User: How does an antibody grip a site that mixes oily helical surfaces with a highly charged loop? The target is an HTH luxR-type domain-containing protein from bacteria, and the binder is an Fv.

Target: MKRKRSKRKVVREDRPKLLSRRESQVVELMGKGLSRAEISDRLGVSRKCVSVFIERARAKFHLKTALQLRHLAFRLEENRKMFLQ

Starting design: VH: DVQLQESGPSLVKPSQTLSLTCSVTGDSITSDYWSWIRKFPGNRLEYMGYVDTSGGTYYNPSLKSRISITRDTSKNQYYLDLNSVTTEDTATYYCANIQGEYWGQGTLVTVSA VL: DIVLTQSPATLSVTPGNSVSLSCRASQSVAFAVHWYQQKSHESPRLLIKYAFLRDSGIPSRFRGRGRGTRFRLSINSVETEDFGMYFCQQVYDKPYTFGGGTKLEIK

Predicted starting complex, target first:
Amino acid sequence: MKRKRSKRKVVREDRPKLLSRRESQVVELMGKGLSRAEISDRLGVSRKCVSVFIERARAKFHLKTALQLRHLAFRLEENRKMFLQ
Amino acid sequence: DVQLQESGPSLVKPSQTLSLTCSVTGDSITSDYWSWIRKFPGNRLEYMGYVDTSGGTYYNPSLKSRISITRDTSKNQYYLDLNSVTTEDTATYYCANIQGEYWGQGTLVTVSA
Amino acid sequence: DIVLTQSPATLSVTPGNSVSLSCRASQSVAFAVHWYQQKSHESPRLLIKYAFLRDSGIPSRFRGRGRGTRFRLSINSVETEDFGMYFCQQVYDKPYTFGGGTKLEIK
């Protein structure tokens, strides 16, 4: 039986998509030093949802680890502090 | 590499449908989200909507009953239809990817009797 | 809709001087602001993503700052090629609205 072959899509691995509203909120709270549990409580979503948002944000910034995302989040918080003079 | 170009009529009569094409080269339209944005006289920009990687759409609620965004993946094109236009729809129309990294040159569409 | 208010509407500057352009959001948009330049007869050009991340090929004299409701774009030592319109866009919540623009013109 002949199967229809799917053509491989060309995916541009290094082009970030926009963060969702929830992903932006999660990254902001990560930069303020909140744990996943604290983010879960603050946003009123499960810890599993928080982990999904973190993974999506990490991928959209083309980062290899959640730790790298937390470092980026700290940089974003430091940018805010420099602005508040 | 990625290039976008708008095409379509430059003059549309009131009550008609404004229809534009965005031709994308250098990338597959299934690899990104693709937007329509317009600039009115006086430099006001309005975000109109997008088509996502699966063909799903988002429309600005201010346009929801009048706007349709579609695509043809075999032609690597996506489209804007804006129904029931008035002179207030006169603007330069741009196609762009959702991050705003790539924009077409823009096409002025004038709505006039 | 989230409203972005840009100020000043027009900024006149002598090349070589530095300027700061303001964008204020009607509610918090976290860090989700993009900045664009648009010269006469050209398409918008992305300068800054997510408040401070320069897009590829953007000169280091362009710097973004801010979070929440207040954002600024700084241009150190303005060059003649920098004159034109500047727009902010929030990308936090749909629709992804734009500011009204700041015109940077030669003094």
């Amino acid at each position: 039986m002949k199967r229809k072959r799917s053509k491989r899509k060309v995916v541009r691995e290094d082009r970030p998509k926009l963060l969702s509203r929830r992903e932006s909120q999660v990254v902001e709270l990560m930069g303020k030093g909140l744990s996943r549990a604290e983010i879960s409580d603050r946003l009123g979503v499960s810890r599993k949802c928080v982990s999904v948002f973190i993974e999506r944000a990490r991928a959209k910034f083309h980062l290899k680890t959640a730790l790298q995302l937390r470092h980026l989040a700290f940089r974003l918080e430091e940018n805010r502090k420099m602005f508040l003079q | 590499d990625v290039q976008l170009q708008e095409s379509g009529p430059s003059l549309v009569k009131p009550s008609q449908t404004l229809s534009l094409t965005c031709s994308v080269t250098g990338d597959s339209i299934t690899s990104d989200y693709w937007s329509w944005i317009r600039k009115f006289p006086g430099n006001r920009l309005e975000y109109m909507g997008y088509v996502d990687t699966s063909g799903g759409t988002y429309y600005n609620p201010s346009l929801k009953s009048r706007i349709s965004i579609t695509r043809d993946t075999s032609k690597n094109q996506y489209y804007l239809d804006l129904n029931s236009v008035t002179t207030e729809d006169t603007a330069t129309y741009y196609c762009a990817n959702i991050q705003g990294e790539y924009w077409g040159q823009g096409t002025l569409v004038t709505v006039s009797a | 809709d989230i409203v972005l208010t840009q100020s000043p509407a027009t900024l006149s500057v002598t090349p070589g001087n530095s300027v700061s352009l303001s964008c204020r959001a009607s509610q918090s948009v976290a860090f989700a602001v993009h900045w664009y330049q648009q010269k006469s007869h050209e398409s918008p050009r992305l300068l800054i993503k997510y408040a401070f991340l320069r897009d590829s090929g953007i000169p280091s004299r362009f710097r973004g700052r801010g979070r929440g409701t207040r954002f600024r774009l700084s241009i150190n030592s303005v060059e003649t090629e920098d004159f034109g319109m500047y727009f902010c866009q929030q990308v936090y919540d749909k629709p992804y609205t734009f500011g009204g623009g700041t015109k940077l013109e030669i003094k």

Expert: It has to cover nonpolar side chains without leaving nearby polar groups short of partners. All structures and binding changes here come from computer prediction, not experiment. Numbering is sequential along each chain; antibody residues carry VH or VL, and the rest are the target's.

User: Take VH Asp27 to Tyr with VL Tyr50 to Arg. The CDR-H1 aspartate has no steady contact, while the CDR-L2 tyrosine lies against Leu19 and Phe61 and hydrogen-bonds to the Leu19 backbone.

Expert: The pair is predicted to impair binding severely, so the starting sequence remains the working design. The mutant finds no reliable pose. Putting a charge against a nonpolar patch is a plausible cause, though the substitutions are not separated.

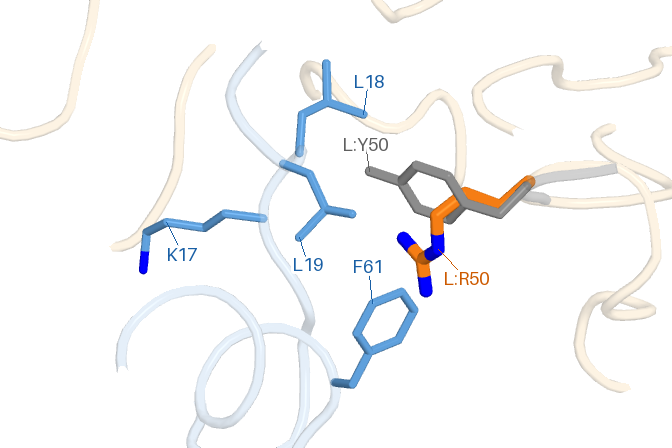
VL Tyr50 to Arg, overlaid on the earlier pose near Leu19 and Phe61, with the old side chain gray, the new one orange and target residues blue. In every panel, a dashed line is a polar contact in that particular model; the discussion ignores those that don't recur across predictions.

User: What about VH Asp52 to Ser with VL Ala30 to Ser? The CDR-H2 aspartate has no lasting partner, and the CDR-L1 alanine rests on Glu28.

Expert: This is a predicted gain, and both carry forward. VH Ser52 hydrogen-bonds to Asp14 and VL Ser30 to Glu28. VH Tyr33 engages Asp14 and Arg15, while VL Tyr92 leaves Gln25. Small hydroxyls probably suit these carboxylates, one of which may have repelled the old aspartate.

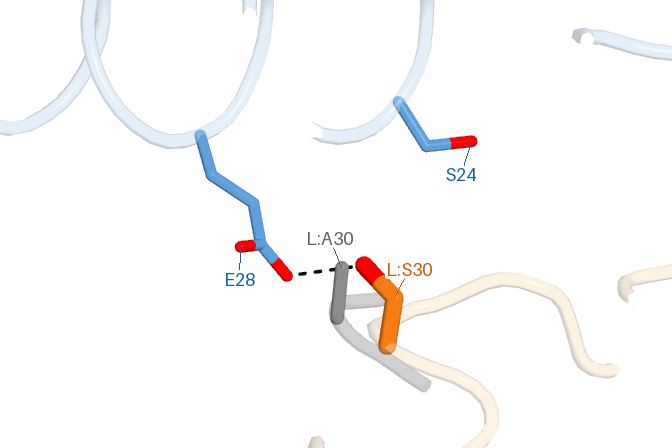
VL Ala30 to Ser, with Ser24 and Glu28.

User: And VH Ser52 to Gly with VL Tyr96 to His? The serine bonds to Asp14, and the CDR-L3 tyrosine leans on Leu18.

Expert: The mutant is expected to be a weaker binder and is set aside. Glycine loses the bond, and histidine hardly reaches Leu18. Either loss could be responsible.

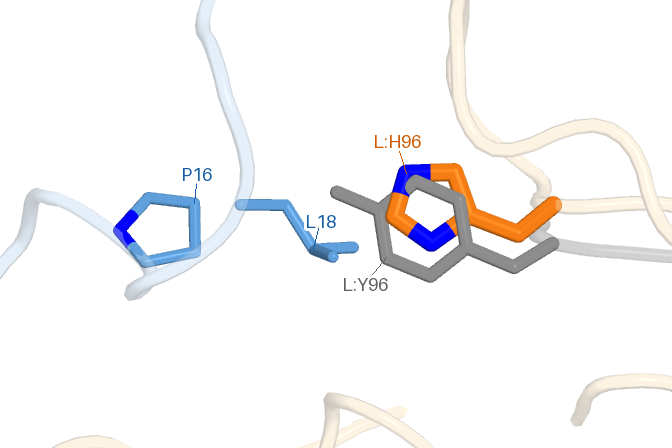
VL Tyr96 to His, with Pro16 and Leu18.

User: How does VL Ala51 to Val fare? This CDR-L2 alanine makes no steady target contact.

Expert: It is computed to be strongly favorable and joins the working design. Valine only grazes Asn79, while VL Phe52 loses contact with Asn79 and VH Gln99 with Leu18. The contacts do not explain the gain; perhaps the branched side chain steadies its loop.

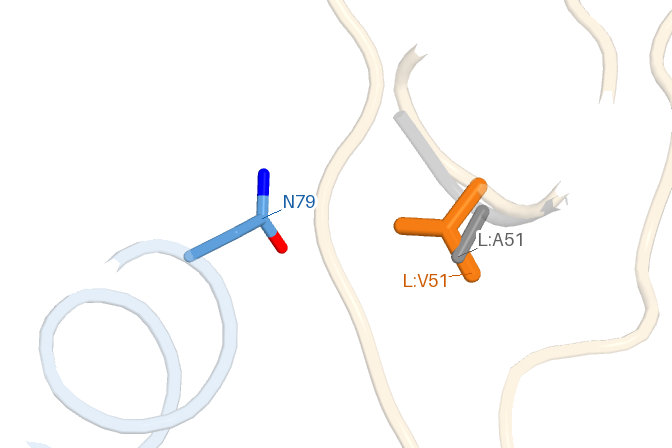
VL Ala51 to Val, with Asn79.

User: Consider VH Ser54 to Val with VL Ala32 to His. The CDR-H2 serine hydrogen-bonds to Asp14, and the CDR-L1 alanine has no regular partner.

Expert: Together they are predicted to improve binding, and both are kept. VL His32 lies on Leu19 and hydrogen-bonds to Ser24. VH Val54 rests against Asp14, which gains bonds from VH Tyr33 and VH Thr53, although VL Ser30 loses its bond to Glu28. A polar ring seems suited to bridging a leucine and a serine, but the credit cannot be divided.

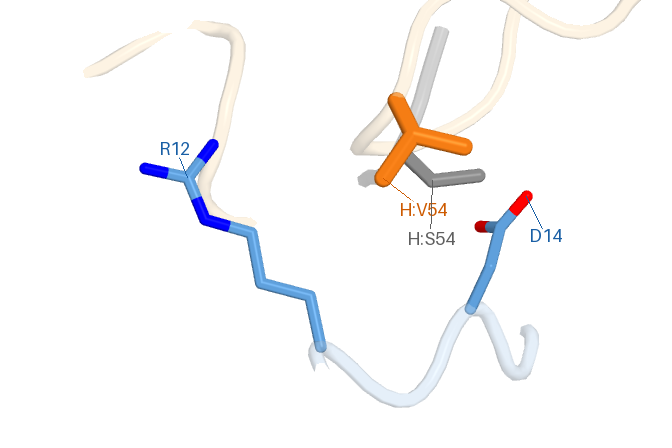
VH Ser54 to Val, with Arg12 and Asp14.

User: What does VH Glu101 to Trp do? The CDR-H3 glutamate just brushes His62.

Expert: Predicted binding is essentially unchanged, so glutamate stays. Tryptophan settles against His62, while VH Thr53 loses its backbone bond to Asp14. Extra contact at this edge appears to add little.

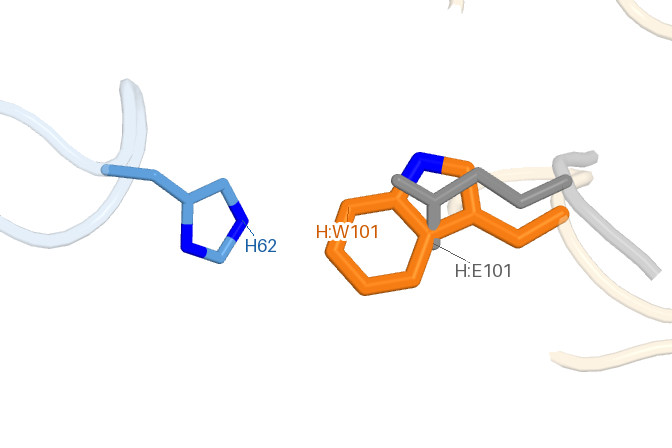
VH Glu101 to Trp, with His62.

User: Suppose VL Tyr50 to Phe comes with VL Leu53 to Met. The tyrosine covers Leu19 and Phe61 and bonds to the Leu19 backbone; its CDR-L2 neighbor touches Phe61 and Leu72.

Expert: A large predicted loss follows, and neither is adopted. Both new side chains keep those nonpolar contacts, but the backbone bond goes with the hydroxyl. VH Tyr33 and VH Thr53 also loosen on Asp14. The hydroxyl probably matters, though methionine may share the blame.

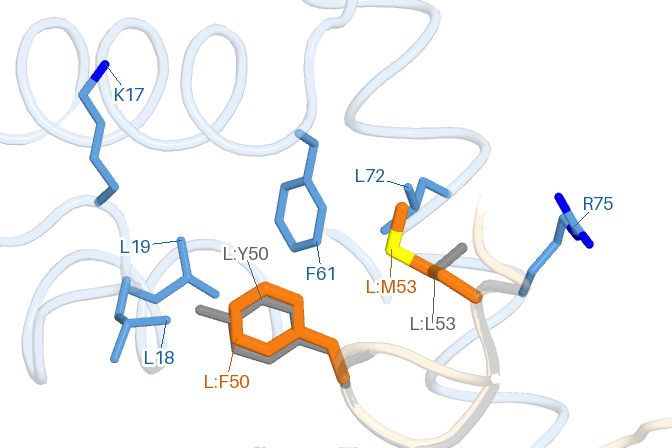
VL Tyr50 to Phe and VL Leu53 to Met, with Leu19, Phe61 and Leu72.

User: How about VH Val54 to Ser with VL His32 to Val? The valine touches Asp14, and the histidine spans Leu19 and Ser24.

Expert: This is computed to be unfavorable, and the working design stands. VH Ser54 hydrogen-bonds to Asp14, but VL Val32 loses Leu19 and scarcely meets Ser24. The new bonds apparently cannot make up for the missing histidine.

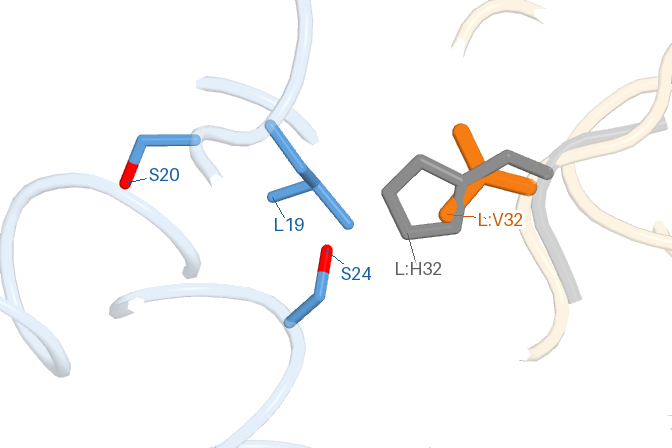
VL His32 to Val, with Leu19, Ser20 and Ser24.

User: What happens with VH Ser52 to Asp and VL Phe31 to Leu? The serine bonds to Asp14; the CDR-L1 phenylalanine contacts Leu19, Ser24, Glu28 and Leu76.

Expert: They are predicted to destabilize the complex greatly and are dropped. Aspartate gives up the Asp14 bond, and leucine retains only Leu76. Bonds from VL His32 to Ser24 and VL Gly66 to Asn79 also disappear. Charge repulsion and a poorly filled surface may both contribute.

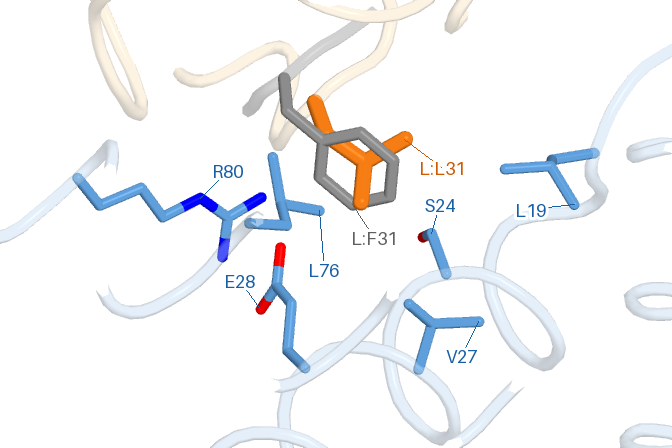
VL Phe31 to Leu, with Leu19, Ser24, Glu28 and Leu76.

User: And VL Val51 to Phe, where the valine only grazes Asn79?

Expert: A weaker binder is expected, so valine remains. The ring reaches Leu76, Asn79 and Arg80, but framework residues VL Gly64 and VL Gly66 lose their backbone bonds to Asn79, and VL Arg67 its salt bridge with Glu28. The bulk likely wedges the framework away from the helix.

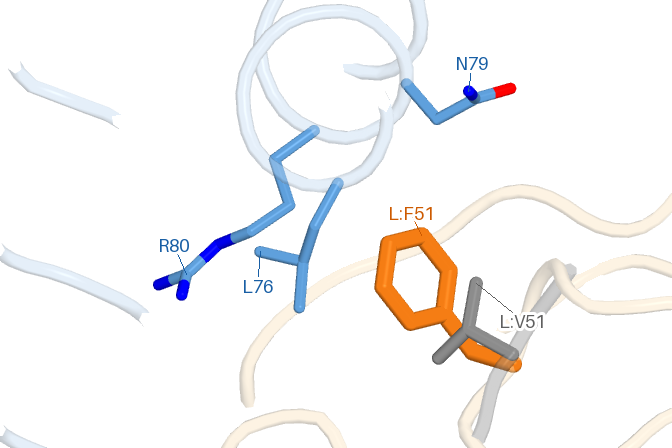
VL Val51 to Phe, with Leu76, Asn79 and Arg80.

User: What of VL Ser30 to Leu? The serine now touches Ser24 and Glu28 only lightly.

Expert: Leucine is predicted to impair binding and is not kept. It barely meets Ser24, and VL Arg67 loses its hold on Leu76. A larger, oily side chain may fit poorly in this polar spot.

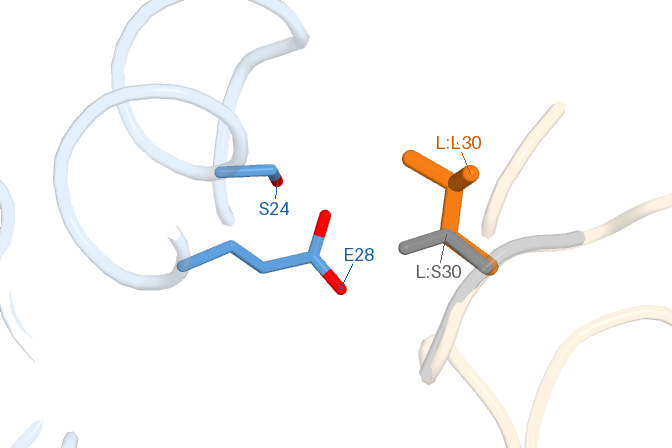
VL Ser30 to Leu, with Ser24 and Glu28.

User: Take VH Val54 to Asn with VL His32 to Ile. The valine rests on Asp14; the histidine covers Leu19 and bonds to Ser24.

Expert: The result is a predicted loss, leaving the working design as it is. Asparagine finds no steady partner, and isoleucine touches Ser24 without bonding. VH Ser52 and VH Tyr33 each lose a bond to Asp14, and VH Ser31 one to Lys17. Both chains seem to suffer, so neither substitution can be singled out.

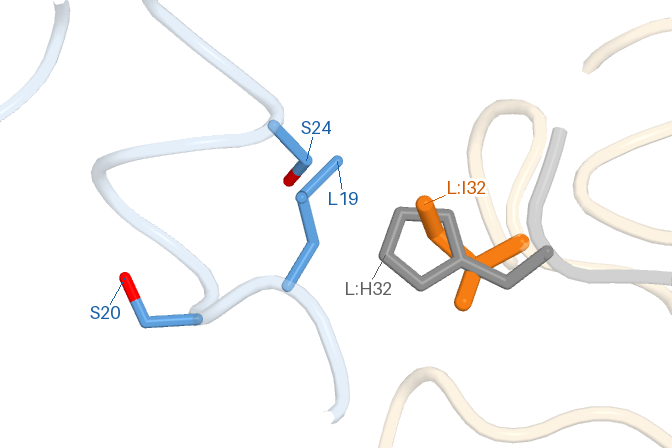
VL His32 to Ile, with Leu19, Ser20 and Ser24.

User: How do VH Tyr33 to Trp and VH Glu101 to Asn compare? The CDR-H1 tyrosine lies along Asp14, Arg15 and Pro16, bonding to Asp14's side chain and backbone. The glutamate brushes His62.

Expert: The computed effect is about neutral, and neither carries forward. Tryptophan covers the same stretch and keeps the side-chain bond, while asparagine makes no steady contact. Another aromatic hydrogen-bond donor seems able to stand in for tyrosine.

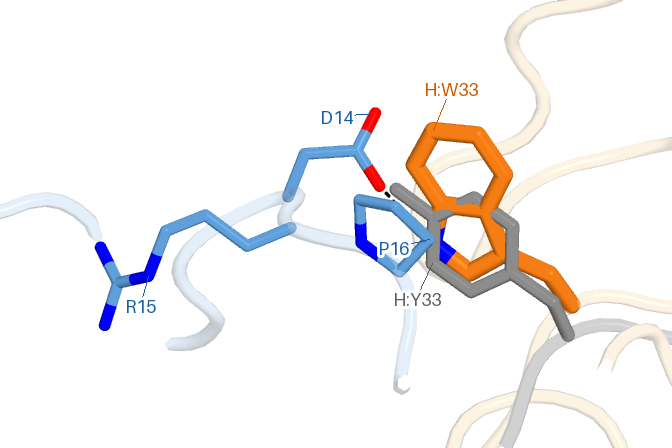
VH Tyr33 to Trp, with Asp14, Arg15 and Pro16.

User: What about VL Phe31 to His alone? The phenylalanine sits against Leu19, Ser24, Glu28 and Leu76.

Expert: It is computed to be highly unfavorable, so phenylalanine stays. Histidine keeps all of those partners except Glu28, and VL Arg67 slips off Leu76. The spot between two leucines probably needs a large, nonpolar ring, which would also fit the leucine mutant's result.

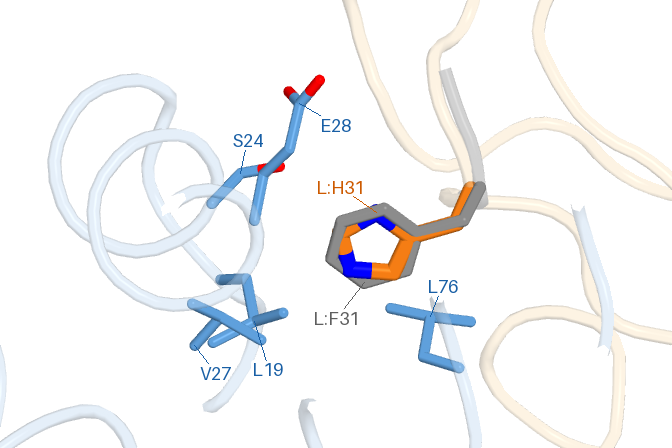
VL Phe31 to His, with Leu19, Ser24, Glu28 and Leu76.

User: And VL His32 to Phe with VL Asp93 to Gln? The histidine touches Leu19 and bonds to Ser24, and the CDR-L3 aspartate forms a salt bridge with Arg21.

Expert: This pair is predicted to destabilize the complex sharply and is discarded. Phenylalanine contacts Leu19 and Ser24 but offers no hydrogen bond, and glutamine leaves Arg21. Losing two polar anchors is the likely cause, in unknown proportions.

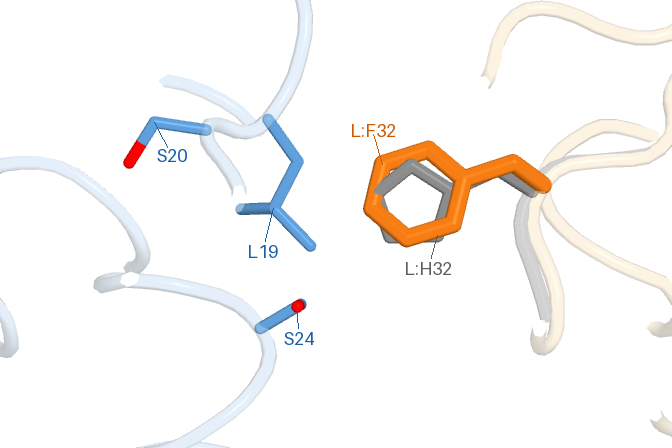
VL His32 to Phe, with Leu19, Ser20 and Ser24.

User: Which design comes out best overall?

Expert: The one carrying VH Asp52 to Ser, VH Ser54 to Val, VL Ala30 to Ser, VL Ala32 to His and VL Ala51 to Val. It has a confidently modelled interface and is expected to be a much stronger binder than the start.

Final design: VH: DVQLQESGPSLVKPSQTLSLTCSVTGDSITSDYWSWIRKFPGNRLEYMGYVSTVGGTYYNPSLKSRISITRDTSKNQYYLDLNSVTTEDTATYYCANIQGEYWGQGTLVTVSA VL: DIVLTQSPATLSVTPGNSVSLSCRASQSVSFHVHWYQQKSHESPRLLIKYVFLRDSGIPSRFRGRGRGTRFRLSINSVETEDFGMYFCQQVYDKPYTFGGGTKLEIK

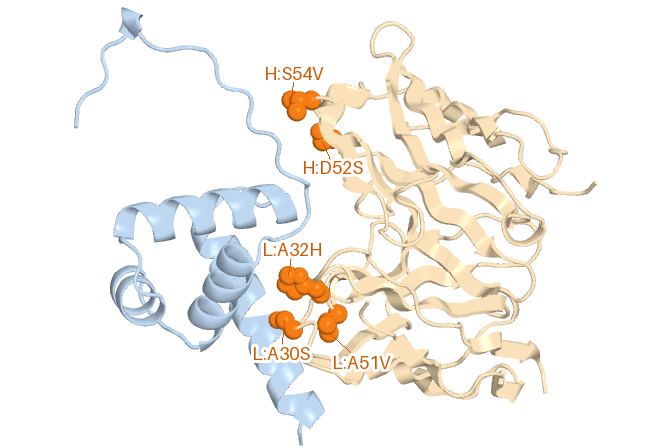
The whole final complex, with the target pale blue, the binder pale orange and side chains that differ from the start as orange spheres.

User: So what does this target want from a binder?

Expert: The predictions favor a nonpolar center with well-placed polar anchors. VL Phe31 supplies a large hydrophobic ring between Leu19 and Leu76, and medium-sized valine does best at VL position 51. Evidence from paired substitutions supports rings that also hydrogen-bond, VL Tyr50 to the Leu19 backbone and VL His32 to Ser24, along with VL Tyr96 on Leu18 and acidic VL Asp93 opposite Arg21.

Around Asp14, they favor neutral donors such as VH Ser52 and an aromatic one at VH position 33. VH position 101 appears tolerant.

They disfavor an acid at VH position 52, smaller or more polar replacements for VL Phe31, and stripping hydrogen-bonding groups from the anchors. Bulk at VL positions 30 and 51 is also best avoided, since added size there accompanies a looser modelled grip by the VL framework on the target's helices.